Side-chain replacements in a minibinder against an Ltp family lipoprotein

The target was an Ltp family lipoprotein from Nocardioides.

Target sequence: MTASQENAIKSAESYLDMSGFSRQGLIDQLSSQYGDDYPRADAIFAVNHLDVDWNAEAVESAESYLDMSGFSRQGLIDQLSSQYGDQYTVAQATYAANKVGL

Starting binder sequence: MSEEFEEIILEILRKMSLKELEELEEALKQKRPIRLNGSVRKVLYVAEEELGDDPSEVLEVILKAVEKVLEEKEKQ

Predicted starting complex, target first:
């Protein structure tokens, strides 16, 4: 592995420890100029290396939203699967809504 | 930035927790990488749509909006 790849993995692990992220959301976090500004190829490598349970991440994000506010089932699914927001797949968002009892 | 776009940004930020807003404010002030959760990504999208993609201008506007929301929450 390159030094950039190793550092991207460490950054990805740190973000996942702090909160839920979708696959695309974590890639964007690592590669965005507002975030960590890794080359996108290194961000993708890091995310693939970690073999993340994206359903579990979606549940974590759902729990965080419900701790802050009430949501209808569809409202939570829309929140988690927005392409401009969390970017979970609809299937992952639906799984999370079911898991948290909505 | 127009009042319509600013209000959209404020509404998104108002749904964030106090802890998330304080974290975002600190990162913006320190010019550290910000955490791009779903709400922050939506705010960035709205800001870039109105202002273009000049990061300095976008981040300054977001910081001012965060400060407004933190002040609002202080009064409640």
């Amino acid at each position: 592995m390159t030094a950039s790849q190793e550092n991207a993995i460490k950054s990805a692990e740190s973000y996942l420890d702090m909160s839920g992220f979708s696959r695309q959301g974590l890639i964007d976090q690592l590669s965005s100029q507002y975030g960590d500004d890794y080359p996108r190829a290194d961000a993708i490598f890091a995310v693939n290396h970690l073999d993340v349970d994206w359903n579990a991440e979606a549940v974590e994000s759902a729990e965080s939203y419900l701790d802050m506010s009430g949501f209808s089932r569809q409202g939570l699914i829309d929140q988690l699967s927005s392409q401009y927001g969390d970017q979970y797949t609809v299937a992952q968002a639906t799984y999370a809504a079911n898991k948290v009892g909505l | 930035m127009s009042e319509e776009f600013e209000e959209i940004i404020l509404e998104i930020l108002r749904k964030m927790s106090l802890k998330e807003l304080e974290e975002l404010e600190e990162a913006l002030k320190q010019k550290r990488p910000i955490r791009l959760n779903g709400s922050v990504r939506k705010v960035l999208y709205v800001a870039e749509e109105e202002l273009g993609d000049d990061p300095s201008e976008v981040l300054e506007v977001i910081l001012k909006a965060v400060e407004k929301v933190l002040e609002e929450k202080e009064k409640q």

Every structure and binding outcome described here was predicted by computation, and none was measured.

The first design replaced S with T at position 17, a binder loop residue that lay against the target's M68. It ranked worse than the starting design, which remained the running best. Threonine still touched M68, while the binder's R41 lost a hydrogen bond to target Q87 and its K42 stopped resting on target Y84. The local contact offered no clear explanation.

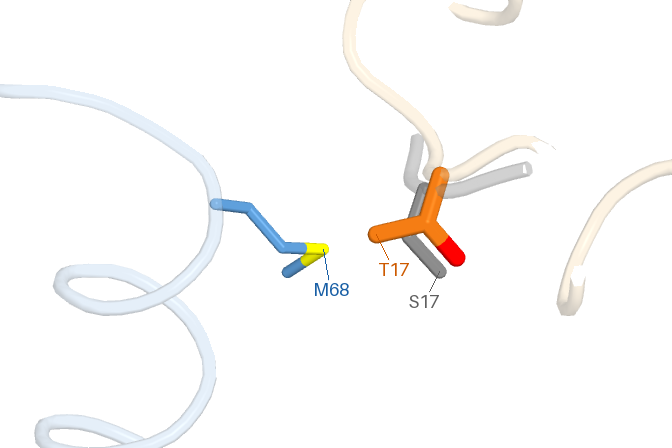
S to T at position 17 beside target M68, with the old side chain gray, the new one orange and the target blue. Each close-up shows one of several predicted models, with close polar atoms joined by dashes; the text counts only contacts that most of the models share.

The next replacement was R to Y at position 41, in the third helix. The arginine had formed a salt bridge with target D28 and hydrogen bonds to Q87 and the backbone of Q83 and G85. Predicted binding became far worse. Tyrosine made only a hydrogen bond to D28, probably because a neutral, rigid ring could supply neither arginine's charge nor its spread of hydrogen bond donors.

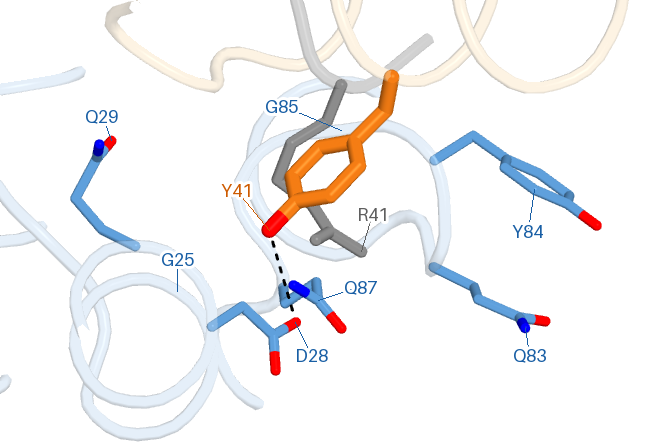
R to Y at position 41, with target residues including D28, Q83, G85 and Q87.

One turn along that helix, Y to R at position 45 removed a ring that rested on target Y84. This design ranked worse than the running best. Arginine still reached Y84, but the backbone hydrogen bond between binder K42 and that residue disappeared. Contact between the aromatic residues may have helped seat the helix against this target loop.

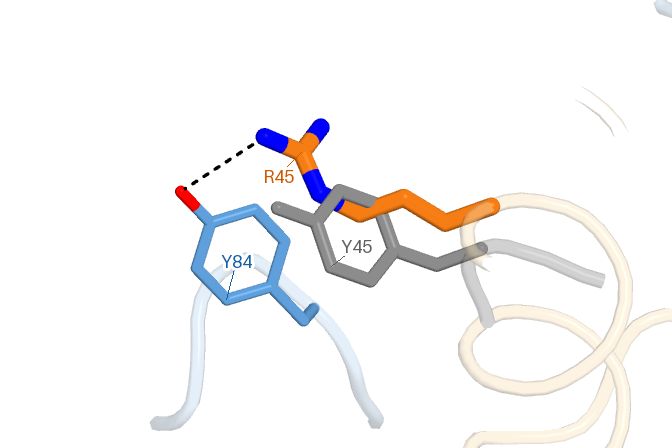
Y to R at position 45, next to target Y84.

I to Q at position 34 altered a binder loop residue that leaned on target Y34 and hydrogen bonded through its backbone to target Q29 and Y34. The result ranked far worse. Glutamine kept these contacts, although binder R35 came away from target F21. A polar amide was plausibly a poor substitute for a branched hydrocarbon beside the tyrosine ring.

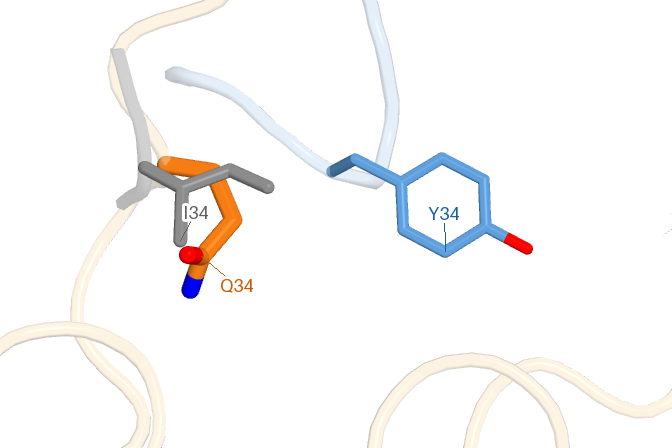
I to Q at binder position 34, next to the target's Y34.

Next door, R to K at position 35 changed a residue that hydrogen bonded to target S19 and touched F21. The ranking hardly moved, and arginine stayed. Lysine gave up the hydrogen bond and lay against target Y15 and F21, so the added aromatic contact may have offset the loss.

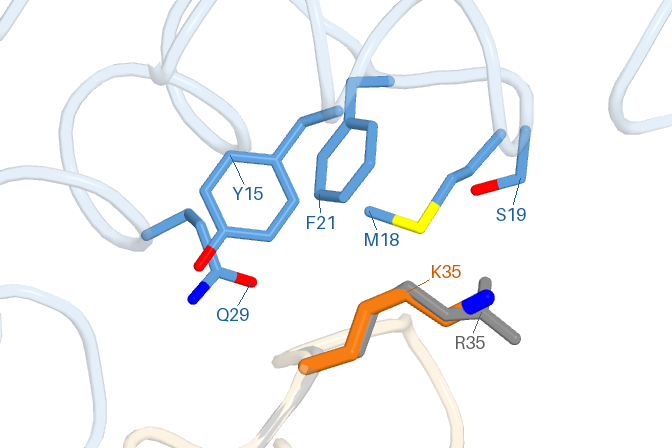
R to K at position 35, near target Y15, M18, S19 and F21.

L to M at position 36 involved a loop residue that touched target Q29 and held it with a backbone hydrogen bond. The design was predicted to bind better and became the running best. Methionine preserved those contacts and also reached target S32, while binder R35 gained contact with target M18. The longer, unbranched side chain probably fitted this surface more easily.

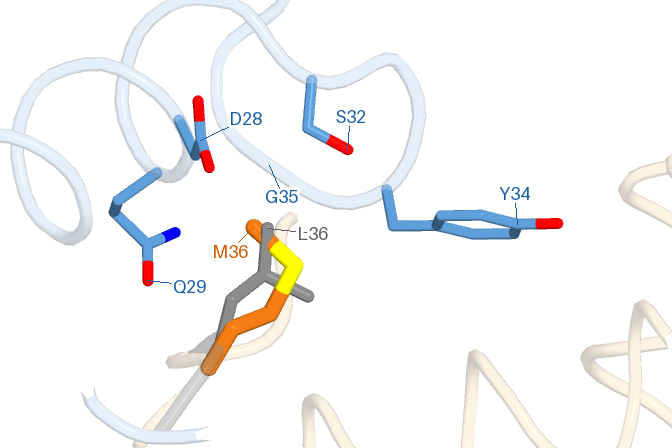
L to M at position 36, with target residues including Q29 and S32.

With M36 carried forward, E to N at position 7 changed a residue of the first helix that had no lasting contact with the target. It ranked about the same and was not kept. Asparagine made no stable contact either, which likely explained the indifference.

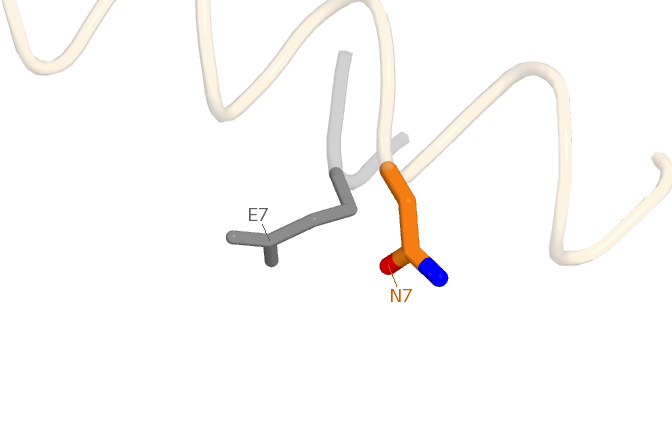
E to N at position 7, with no target residue near enough to show.

In the fourth helix, V to F at position 58 enlarged a side chain that sat against target Y34. Binding was predicted to be worse. Phenylalanine still met Y34, but binder E48 lost both its hydrogen bond and its packing with that tyrosine. The larger ring seemed to crowd a neighbor out of place.

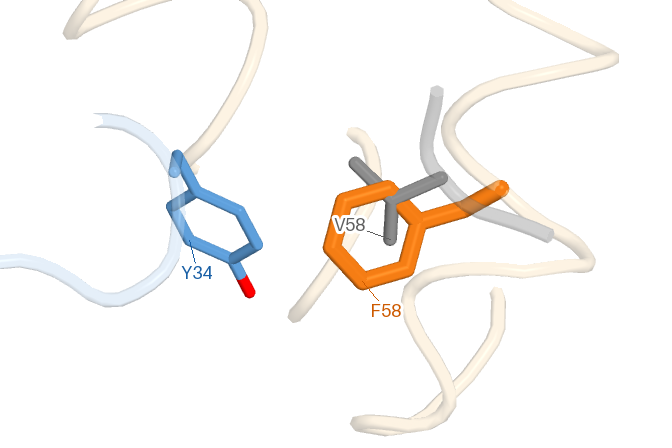
V to F at position 58, beside target Y34.

In the same helix, P to K at position 55 replaced a proline in contact with target Q33 and Y34. This design ranked better and took over as the running best. Lysine kept those contacts and added a hydrogen bond to the backbone of Q33, and the backbone of binder D53 also bonded to Q33. Unlike proline, lysine is flexible and can donate hydrogen bonds, which likely allowed a closer fit here.

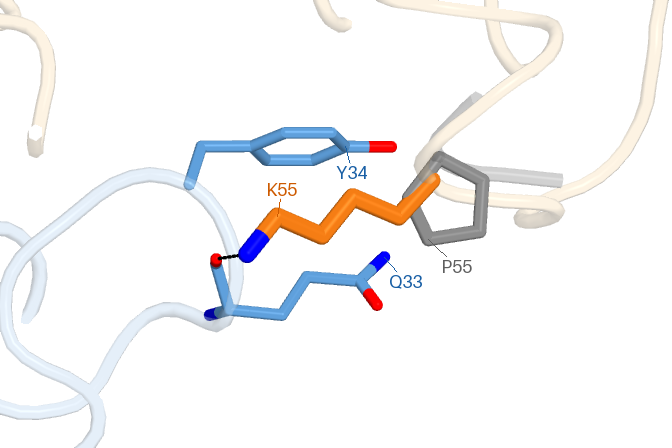
P to K at position 55, beside target Q33 and Y34.

On the binder now carrying M36 and K55, G to P at position 38 changed a residue whose backbone hydrogen bonded to target D86. It ranked worse. Proline touched target G85 and D86 without that bond, and binder R41 lost its salt bridge to target D28. Proline has no backbone NH to donate, and its ring may also have disturbed the seating of the third helix.

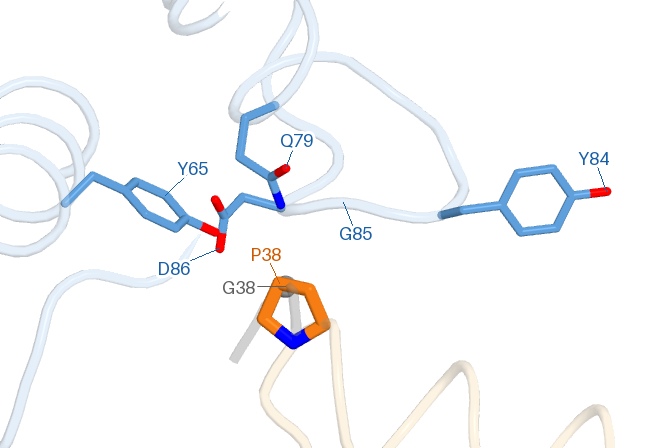
G to P at position 38, with target residues including G85 and D86.

R to L at position 35 removed the arginine that by now touched target M18 and F21 and hydrogen bonded to S19. Predicted binding was essentially unchanged, and the running best stood. Leucine settled against target Y15 and F21, as lysine had, suggesting that nonpolar contact served here about as well as a charge or a hydrogen bond.

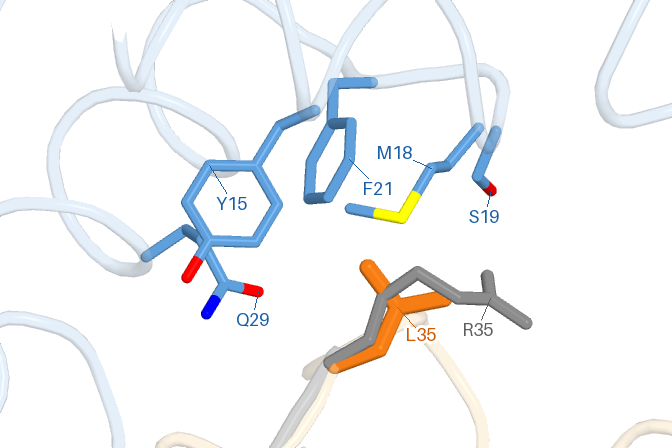
R to L at position 35, near target Y15, M18, S19 and F21.

A to L at position 65 added bulk in the fourth helix, where alanine had made no consistent contact with the target. The design ranked level with the running best and was set aside. Leucine also stayed out of the interface, and the binder apparently had room for it.

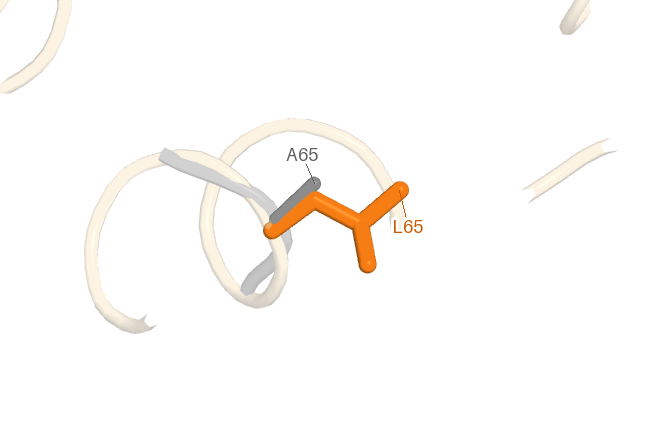
A to L at position 65, with no target residue close enough to draw.

K to I at position 42 replaced a lysine that, in the running best, hydrogen bonded to target Q79, touched G85 and shared a backbone hydrogen bond with Y84. The design ranked neither better nor worse, so lysine remained. Isoleucine rested against Y84 and G85 without the hydrogen bonds, perhaps making up for them through hydrophobic contact.

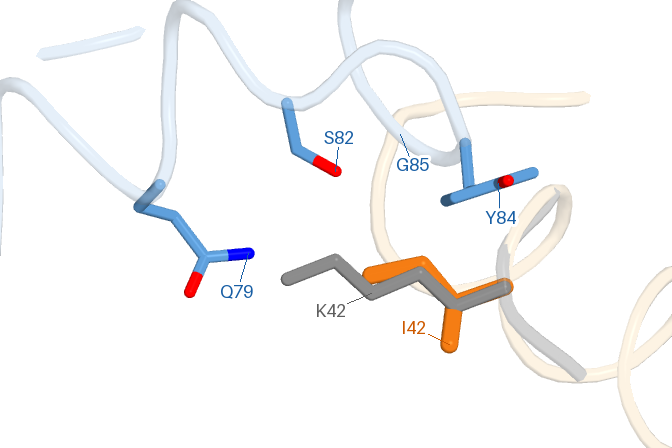
K to I at position 42, among target Q79, S82, Y84 and G85.

K to E at position 42 then reversed the charge of the same residue facing target Q79, Y84 and G85. This too ranked about the same and was not adopted. Glutamate retained only the backbone bond to Y84. With positive, negative and nonpolar residues faring alike, this side chain probably contributed little.

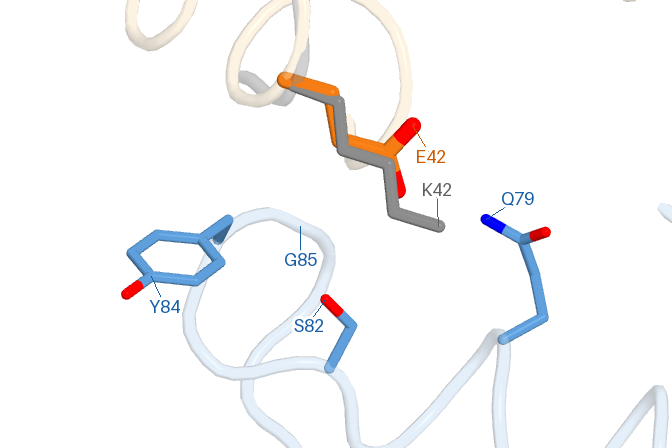
K to E at position 42, among target Q79, S82, Y84 and G85.

M to E at position 36 put a charge where methionine had lain against target Q29 and S32. The design was predicted to bind far worse. Glutamate kept the Q29 contacts and even hydrogen bonded to S32, while binder I34 no longer rested on target Y34. The new bond probably could not repay the cost of partly burying a carboxylate near the target's acidic D28.

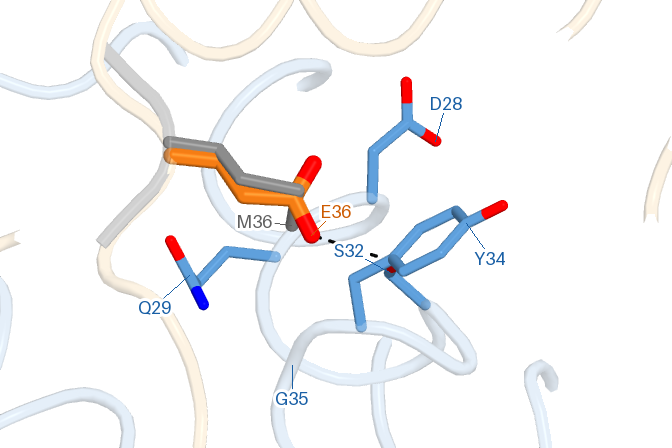
M to E at position 36, with target residues including D28, Q29 and S32.

In the second helix, E to V at position 20 changed a residue that only grazed target M68. The ranking held steady, and glutamate was retained. Valine had no persistent target contact. Binder P33 and M36 gained contacts with target D36 and Y34, respectively, but position 20 itself seemed too peripheral to matter.

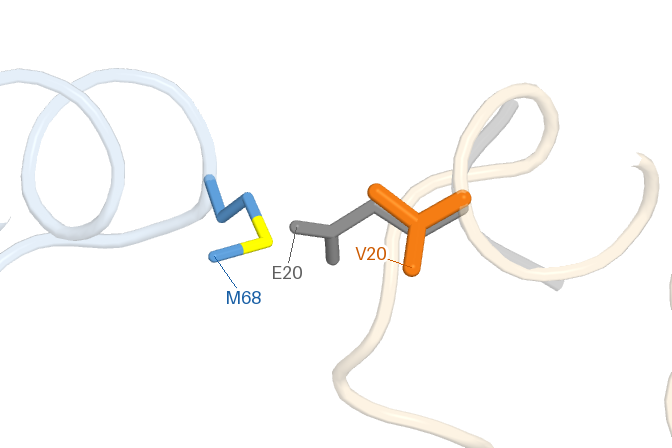
E to V at position 20, near target M68.

L to D at position 44 replaced a leucine of the third helix that pressed against target Y34. It ranked far worse than the running best. Aspartate still touched Y34, and binder M36 shifted its contact from target S32 to Y34. A short, charged side chain likely spoiled the hydrophobic surroundings of the ring while losing its own contact with water.

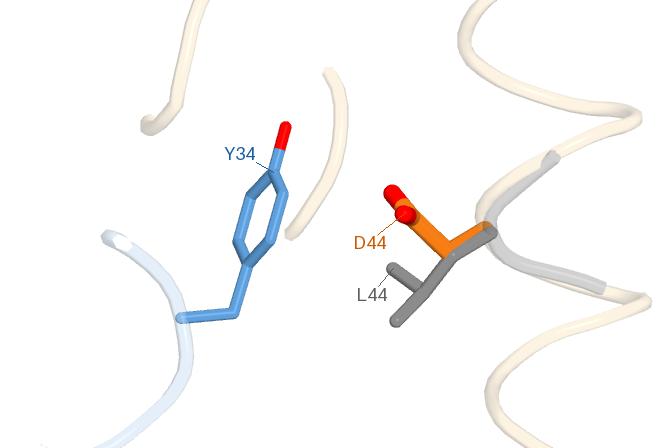
L to D at position 44, beside target Y34.

M to F at position 36 placed an aromatic ring where methionine met target Q29 and S32. Predicted binding stayed about the same, so methionine was kept. Phenylalanine spread across target D28, Q29, S32, Y34 and G35, but binder I34 and R35 lost their packing against target Y34 and F21, respectively. Its broader contact may have come at its neighbors' expense.

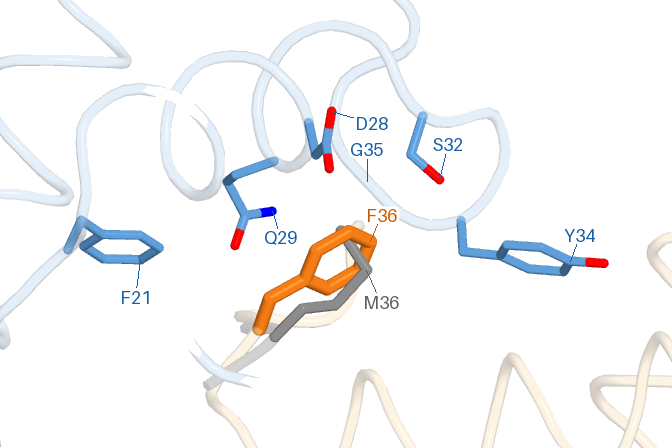
M to F at position 36, among target F21, D28, Q29, S32, Y34 and G35.

The best design overall carried L to M at position 36 and P to K at position 55. It ranked better than the start, and its interface was predicted with confidence.

Final binder sequence: MSEEFEEIILEILRKMSLKELEELEEALKQKRPIRMNGSVRKVLYVAEEELGDDKSEVLEVILKAVEKVLEEKEKQ

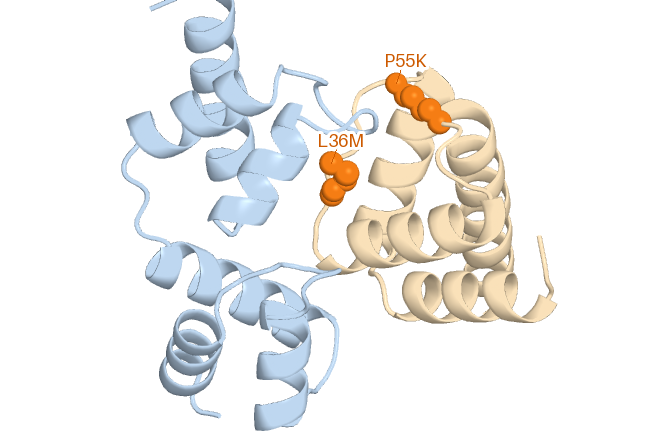
The final complex, with the target pale blue, the binder pale orange and the replaced side chains M36 and K55 as orange spheres.

The predictions favored a binder that surrounded the target's Y34 with aliphatic side chains, here I34, L44, V58 and L59, with E48 supplying a hydrogen bond. Against the target loop from Q83 to Q87, they favored glycine at binder position 38, tyrosine at 45 and especially arginine at 41, which also paired with target D28. Binder position 36 did best with a large nonpolar side chain, methionine or phenylalanine, beside target Q29 and S32, and position 55 did better with lysine than proline beside target Q33. Binder positions 35 and 42 tolerated the replacements tried, as did the outlying positions 7, 20 and 65.

The binder replacements most strongly disfavored were glutamine at 34, an acidic residue at 36 or 44, and tyrosine at 41. Threonine at 17, proline at 38, arginine at 45 and a bulky ring at 58 also ranked worse. At the nonpolar positions, the predictions favored a side chain of suitable size and chemistry over one that merely stayed in contact or added a hydrogen bond.